# Fitting a minibinder to a YbgC/YbaW thioesterase

The surface this binder covers combines an exposed stretch of strand near the target's N-terminus, a neighboring hydrophobic patch and a charged rim. The target is a YbgC/YbaW family acyl-CoA thioester hydrolase from Prevotellaceae, possibly one domain of it. The 79-residue minibinder meets it with an N-terminal loop and two helices.

Target sequence: MQPIFPLPMVVRDYECDIQGIVNNAVYQNYNEHCRSSFISSLGIEFAELHDRGMDVVVAQLNMRFKVPLRPGDKFEVRLALEKQGLRYVFHQDIVRLVDEKRAEKDPSYQKEVLSLRAQTDIVAIINGRLSDCPELNEKFGL

Starting binder: RSLAERYPSMEEISRQAQALIREVRELQRRGEAPRLTLRAPDAEVVVDLGSRSVSVSSSDPLYRRQLEFYKEMILEAFQ

Structure prediction before any mutation:
């Protein structure tokens, strides 16, 4: 599945542990920020849906950690979306962008780096029941 | 309609911006000072290696957010 919403970001020092790598929980924050930005770009406001009796919640989250991000690394959170039954499945990769200055100085520098691969399944709950949501299907083009 | 059809310029901006950063570093190494342009629908980046300046333009808030981020990366490439 081809990613469609590349959101560039930079690692901030306070997101890293004493070993100098990003805490594993922070990657979920990067992914969530990207999903929120994408959803907002489509004019979807979950607070309004909640007021109308619809809750949109995470049902499952899988993350596979590959190469750690470090302070000052620049990266993209990439997002693709499909529907599997009643689940809205977000596929997200976090890819470290090339630091060309480092690449010039260090022949061992790896230029193409997948840092994390994740899947987040979101569902709609209407009146306490797992339900299909035509409004979300339309907004997501599904 | 696929989501790729809804956001075709974001992927193009990402790809071209990364290529532009590489080209800036290479041209600096060769001592060349041309003017470089990234173009996508409703998105433009102009890099002047002679003056070491970068300008970005777009009326789309998503593209502008991307362009401002990549502008900073290009400016860092001059260092």

All structures and binding effects here are computed, not measured, and could be mistaken. Each trial mutates the current lead, meaning the best binder so far, and is compared with it.

## 1. E76N

Consider E76N: predicted affinity falls sharply, so the starting design remains the lead. The binder's Glu76, on helix 2, forms a salt bridge with target Lys74. Asparagine is shorter and neutral, and the variant cannot be docked reliably, which suggests the charge pair matters.

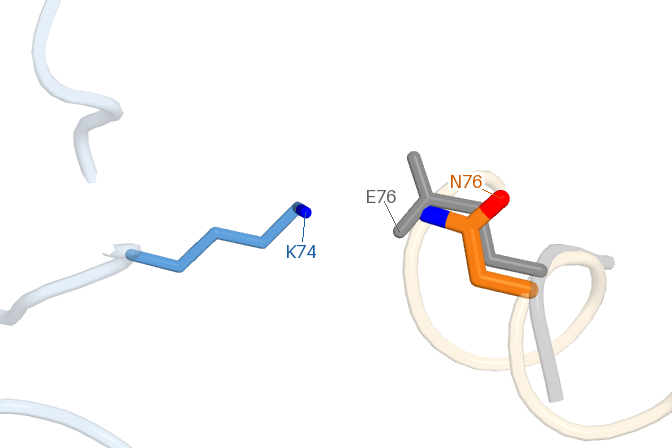
E76N beside target Lys74, with the old side chain gray, the new one orange and target residues blue. The close-ups each come from a single predicted structure, whose polar contacts are dashed; the text follows the consensus of the predictions, so the two can differ.

## 2. Y70F

Y70F probably leaves the binder holding the target far less tightly, and is dropped. Tyr70, on helix 2, rests against target Pro8 and hydrogen bonds to target Glu76. Phenylalanine lacks only the hydroxyl, yet no dependable complex emerges, pointing to that hydrogen bond as an anchor.

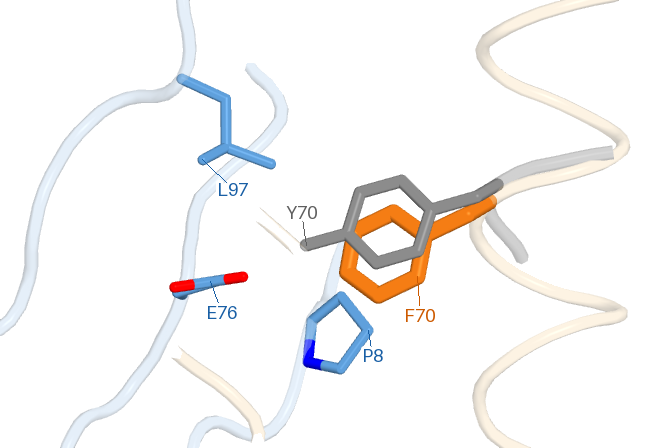
Y70F with target Pro8, Glu76 and Leu97.

## 3. E11V

The modeled complex suggests that E11V tightens binding, and it becomes the current lead. On helix 1, Glu11 only grazes target Gln2, Pro3 and Pro6, whereas valine settles against target Ile4 and Pro6. A greasy side chain seems to suit these nonpolar neighbors better than a carboxylate, even though binder Leu62 loses touch with target Ser41.

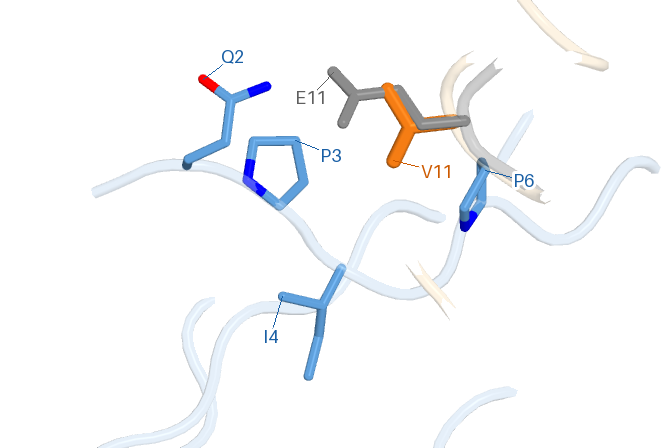
E11V with target Gln2, Pro3, Ile4 and Pro6.

## 4. Y7E and L62Y

Together, Y7E and L62Y make predicted binding weaker, and neither is kept. Tyr7, in the binder's loop, lies against target Ile4, Phe5, Phe38 and Leu42 and hydrogen bonds to Ser41. Glutamate retains only Ile4. On helix 2, Tyr62 gives up leucine's contact with target Phe5 to touch Ser40 and Ser41, hydrogen bonding to the Ser40 backbone. Uncovering the hydrophobic patch is a plausible cost, but either mutation could be responsible.

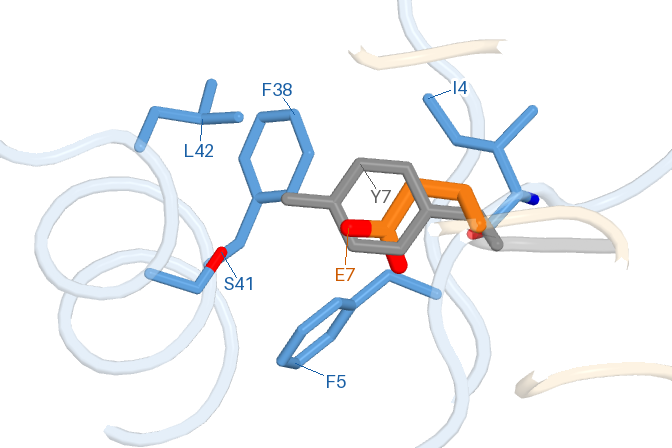
Y7E with target Ile4, Phe5, Phe38, Ser41 and Leu42.

## 5. Q18V

Q18V, within helix 1, strongly disfavors binding in the prediction and is discarded. Gln18 reaches target Leu97, while the shorter valine makes no lasting contact. Binder Ser14 also loses its hydrogen bond to target Glu76, and binder Arg22 ends up near the like-charged target Lys111. The lost reach may unsettle this part of the helix.

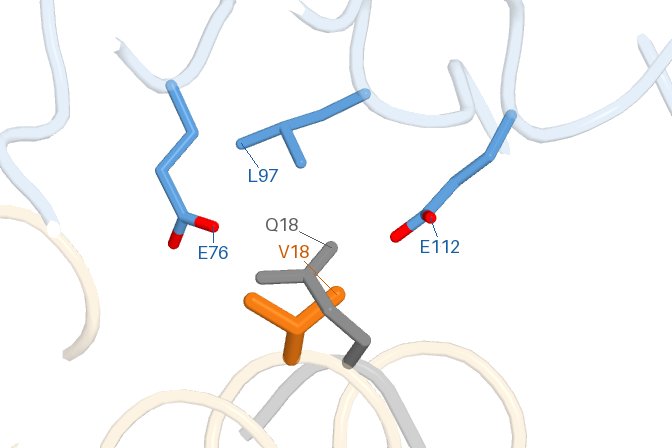
Q18V with target Glu76, Leu97 and Glu112.

## 6. Q18K

Consider Q18K: predicted affinity is essentially unchanged, and the lead keeps glutamine. Lysine trades the contact with target Leu97 for salt bridges to target Glu76 and Glu112, but sits close to the positive Arg78. Binder Arg22 and Arg25 also reshuffle their contacts. The gains and losses appear to cancel.

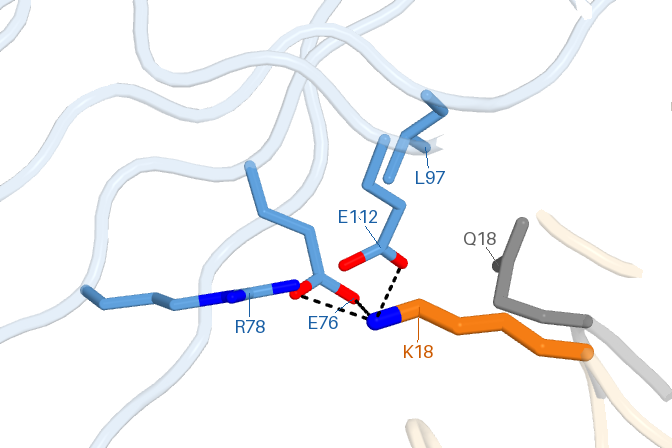
Q18K with target Glu76, Arg78, Leu97 and Glu112.

## 7. Q18W

Q18W probably leaves binding much weaker and is rejected. With tryptophan replacing the glutamine that touches target Leu97, the model finds no trustworthy arrangement. A large, rigid ring may not fit where the flexible glutamine and lysine do.

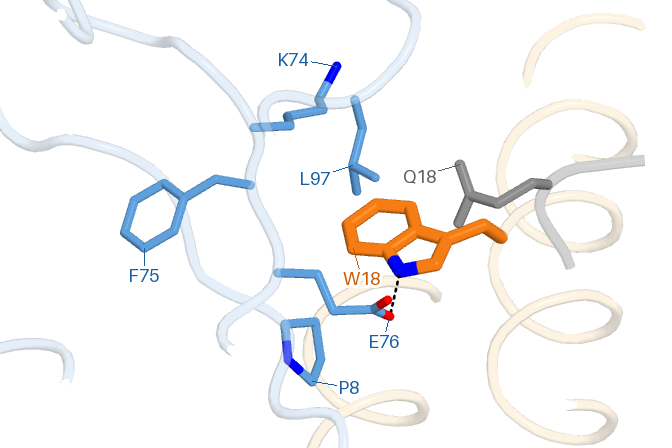
Q18W with target Pro8, Lys74, Phe75, Glu76 and Leu97.

## 8. M10F and Q66E

Modeling suggests that M10F with Q66E greatly loosens binding, so the lead stands. Met10 on helix 1 covers target Phe5 and Pro6, and Gln66 on helix 2 touches target Pro8. The variant has no reliable placement. A stiff ring could crowd the first site, or a charge could be unwelcome at the second, but this trial cannot separate the two.

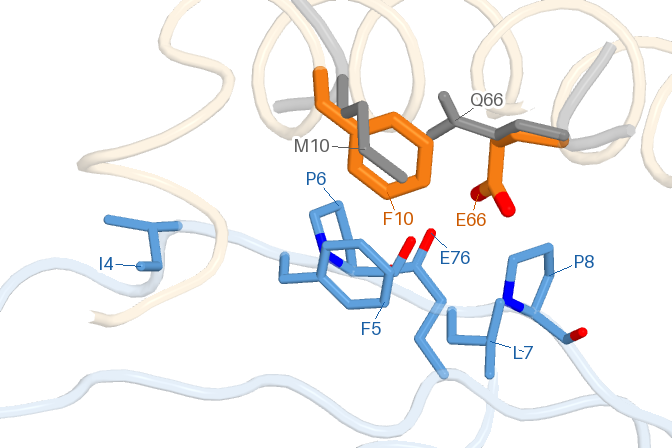
M10F and Q66E with target Phe5, Pro6, Pro8 and nearby residues.

## 9. Y63L

Y63L makes predicted binding stronger and joins E11V in the current lead. Neither tyrosine nor leucine at this helix 2 position has a steady contact with the target. Elsewhere, binder Gln18 now touches target Val98 and hydrogen bonds to its backbone, while binder Phe69 leaves target Val10. The benefit may come indirectly, through the binder's own packing, but the contacts do not establish that.

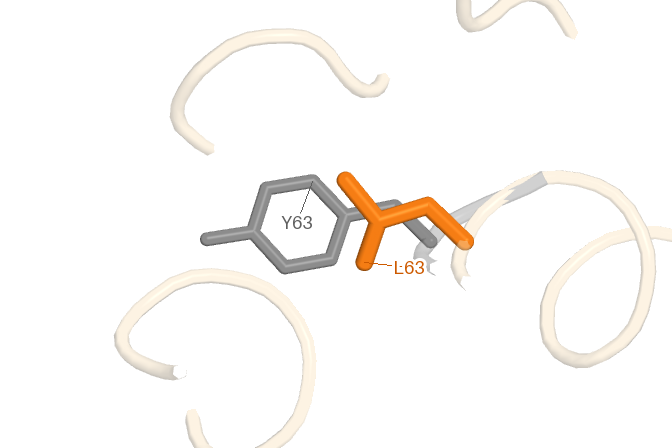
Y63L, with no target residue close enough to be drawn.

## 10. M73Q

M73Q, in the binding face of helix 2, is predicted to disfavor binding heavily and is not kept. Met73 lies against both Lys74 and Leu97 of the target. Glutamine holds on to Lys74 alone, and binder Arg22 and Arg25 lose some packing too. The lengths are similar, so the likely problem is offering a polar amide to a leucine.

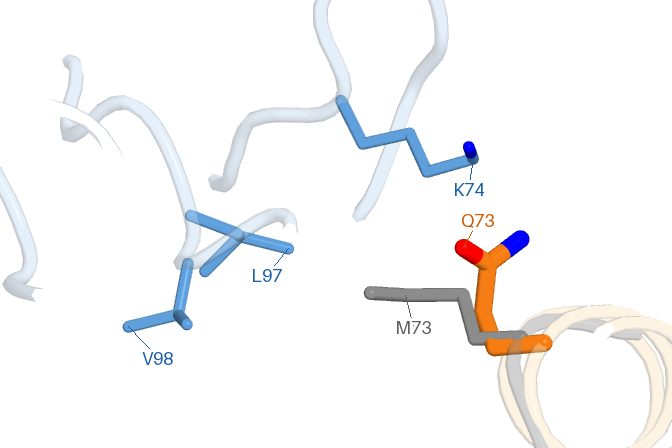
M73Q with target Lys74, Leu97 and Val98.

## 11. Q18F

Consider Q18F: computed affinity drops steeply, and glutamine stays. In the current lead, Gln18 touches target Leu97 and Val98 and hydrogen bonds to the Val98 backbone. Phenylalanine cannot make that bond, and its complex is too uncertain to interpret. Taken with valine, lysine and tryptophan, this suggests the site prefers something long, flexible and polar at the tip.

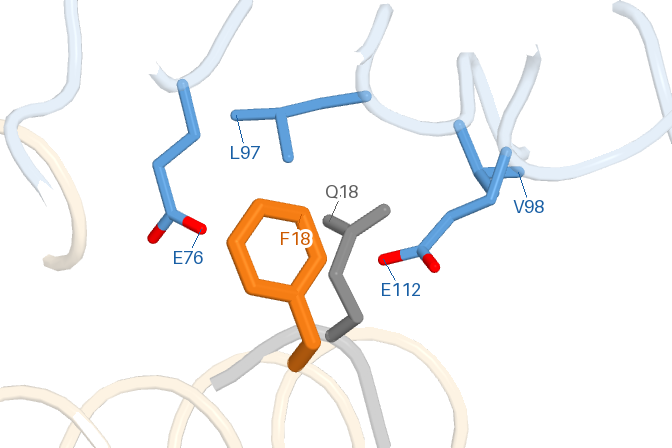
Q18F with target Glu76, Leu97, Val98 and Glu112.

## 12. R25P and F69M

R25P plus F69M probably leaves the binder far more loosely bound, and both are dropped. Arg25 on helix 1 lies along target Glu100, Lys101 and Glu104, forming a salt bridge with the last. Phe69 on helix 2 covers target Pro8, Met9 and Lys74. No convincing complex is found. Proline removes the charge and tends to break helices, while methionine gives up a flat ring, so either could contribute.

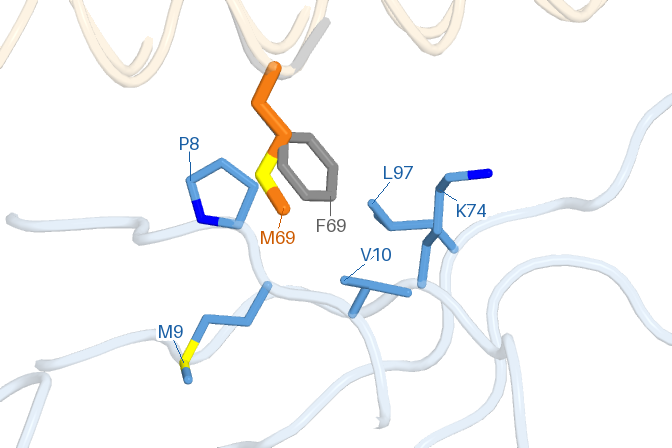
F69M with target Pro8, Met9, Val10, Lys74 and Leu97.

## 13. L62I

The modeled complex suggests that L62I does not appreciably change binding, so leucine is retained. Isoleucine preserves this helix 2 contact with target Phe5 and adds one with Ser41, while binder Tyr7 loses its packing against that serine. Either aliphatic isomer seems adequate here.

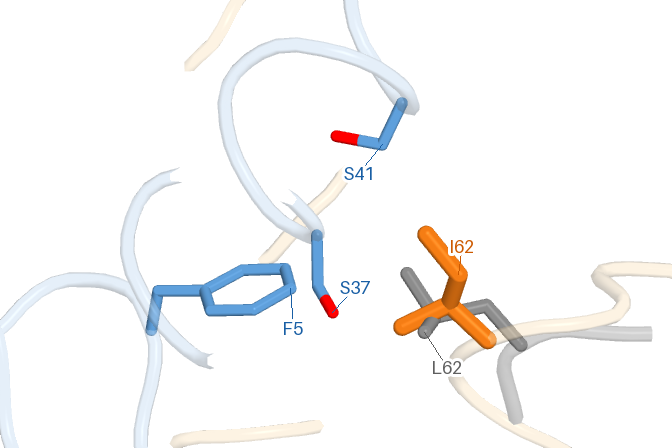
L62I with target Phe5, Ser37 and Ser41.

## 14. S14K

S14K makes predicted binding much weaker and is set aside. Ser14, on helix 1, touches target Pro6 and hydrogen bonds to target Glu76. Lysine forms a salt bridge with that glutamate, but leaves Pro6 and approaches the positive target Arg78. Binder Gln18 also loses target Val98, and binder Leu3 loses target Phe140. Extra bulk and repulsion apparently outweigh the new charge pair.

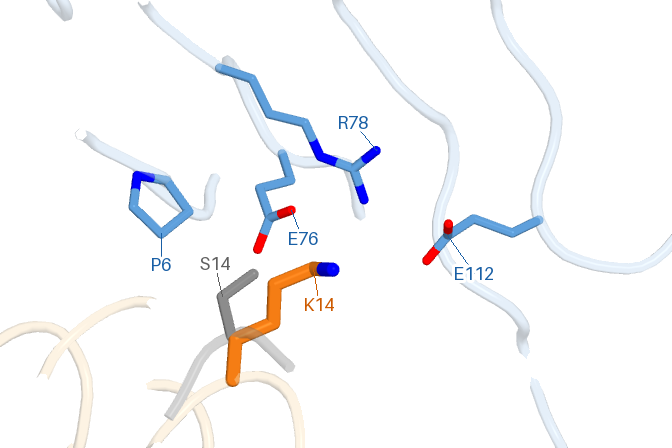
S14K with target Pro6, Glu76, Arg78 and Glu112.

## 15. R29V

R29V, on helix 1, has a roughly neutral influence on predicted binding and is not adopted. Arg29 forms a salt bridge with target Glu104, and valine makes no sustained contact. The bridge seems dispensable, perhaps because binder Arg25 already pairs with the same glutamate.

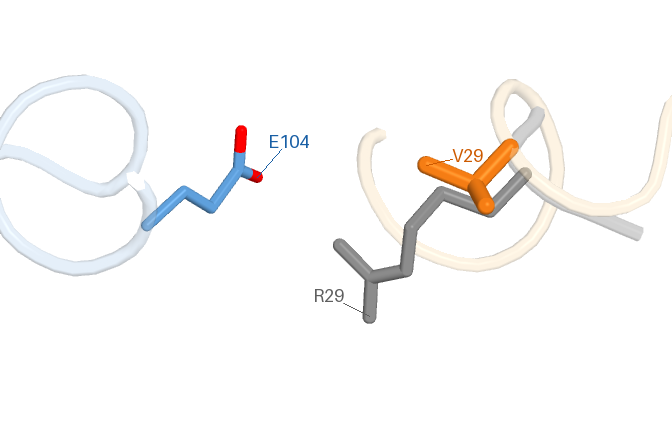
R29V with target Glu104.

## 16. A4Q and V11M

Consider A4Q with V11M: predicted affinity rises, and both enter the current lead. In the binder's loop, Ala4 has no steady contact, whereas glutamine reaches target Ile4. On helix 1, Val11 now touches only target Ile4, and methionine extends across Pro3, Ile4, Pro6 and Arg78. Broader coverage plausibly explains the gain, though neither mutation can be credited alone. It comes despite binder Gln18 losing its hydrogen bond to target Val98 and binder Ser14 leaving target Pro6.

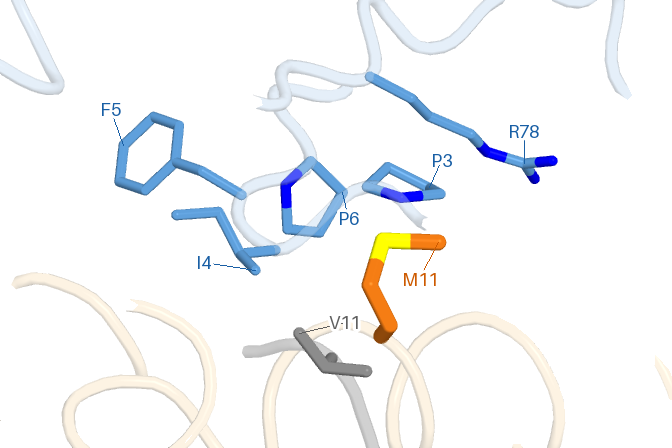
V11M with target Pro3, Ile4, Phe5, Pro6 and Arg78.

## 17. R25Y and F69W

R25Y with F69W probably leaves binding less tight, and the lead is unchanged. Tyr25 still touches target Glu100 and Lys101 but forfeits arginine's salt bridge to Glu104. Trp69 keeps target Pro8 and Met9, gains Val10 and a hydrogen bond to the Pro8 backbone, and loses Lys74. Binder Met73 also leaves target Leu97. The losses seem to dominate, although they cannot be pinned on one mutation.

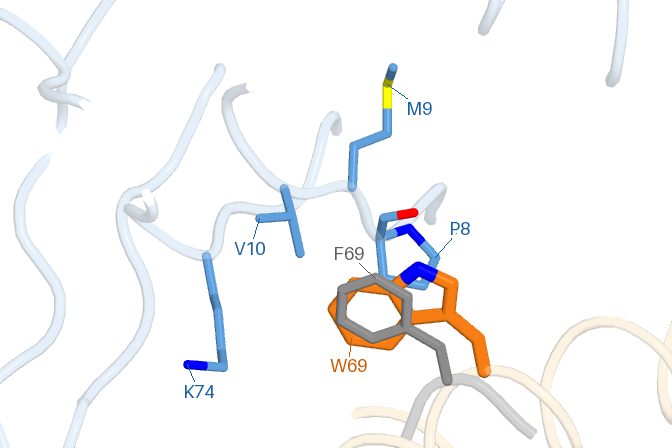
F69W with target Pro8, Met9, Val10 and Lys74.

## The resulting binder

The best design is the one from trial 16, which differs from the start by A4Q, E11M and Y63L. Its interface is modeled with confidence, and it is predicted to bind far better than the starting binder.

Final binder: RSLQERYPSMMEISRQAQALIREVRELQRRGEAPRLTLRAPDAEVVVDLGSRSVSVSSSDPLLRRQLEFYKEMILEAFQ

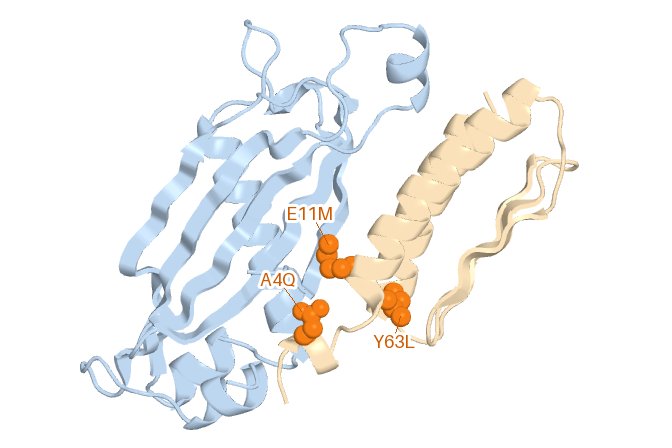
The final complex, with the target pale blue, the binder pale orange and side chains that differ from the start as orange spheres.

## What this target wants from a binder

The predictions favor broad nonpolar coverage of the target's N-terminal stretch and the patch around Phe38. Binder Leu3, Tyr7, Met10 and Met11 supply it, with Gln4 alongside and leucine or isoleucine at 62. Position 11 does better with a hydrophobic residue than with glutamate. Further along, Phe69 covers target Pro8, and methionine at 73 appears to suit target Leu97. Leucine is favored over tyrosine at 63, for reasons that remain unclear.

The favored polar contacts are specific. Target Glu76 is best met by the hydroxyls of binder Tyr70 and a small Ser14, and target Lys74 by the binder's own Glu76. Position 18 takes a long, flexible glutamine or lysine. Arg25 pairs with target Glu104, although it was only ever changed together with position 69, while Arg29 looks optional.

The predictions argue against valine or aromatic rings at 18, lysine at 14, a polar amide at 73, and removing the hydroxyl at 70 or the charge at 76. A new salt bridge is no guarantee of better modeled binding, especially when it brings a positive charge close to target Arg78.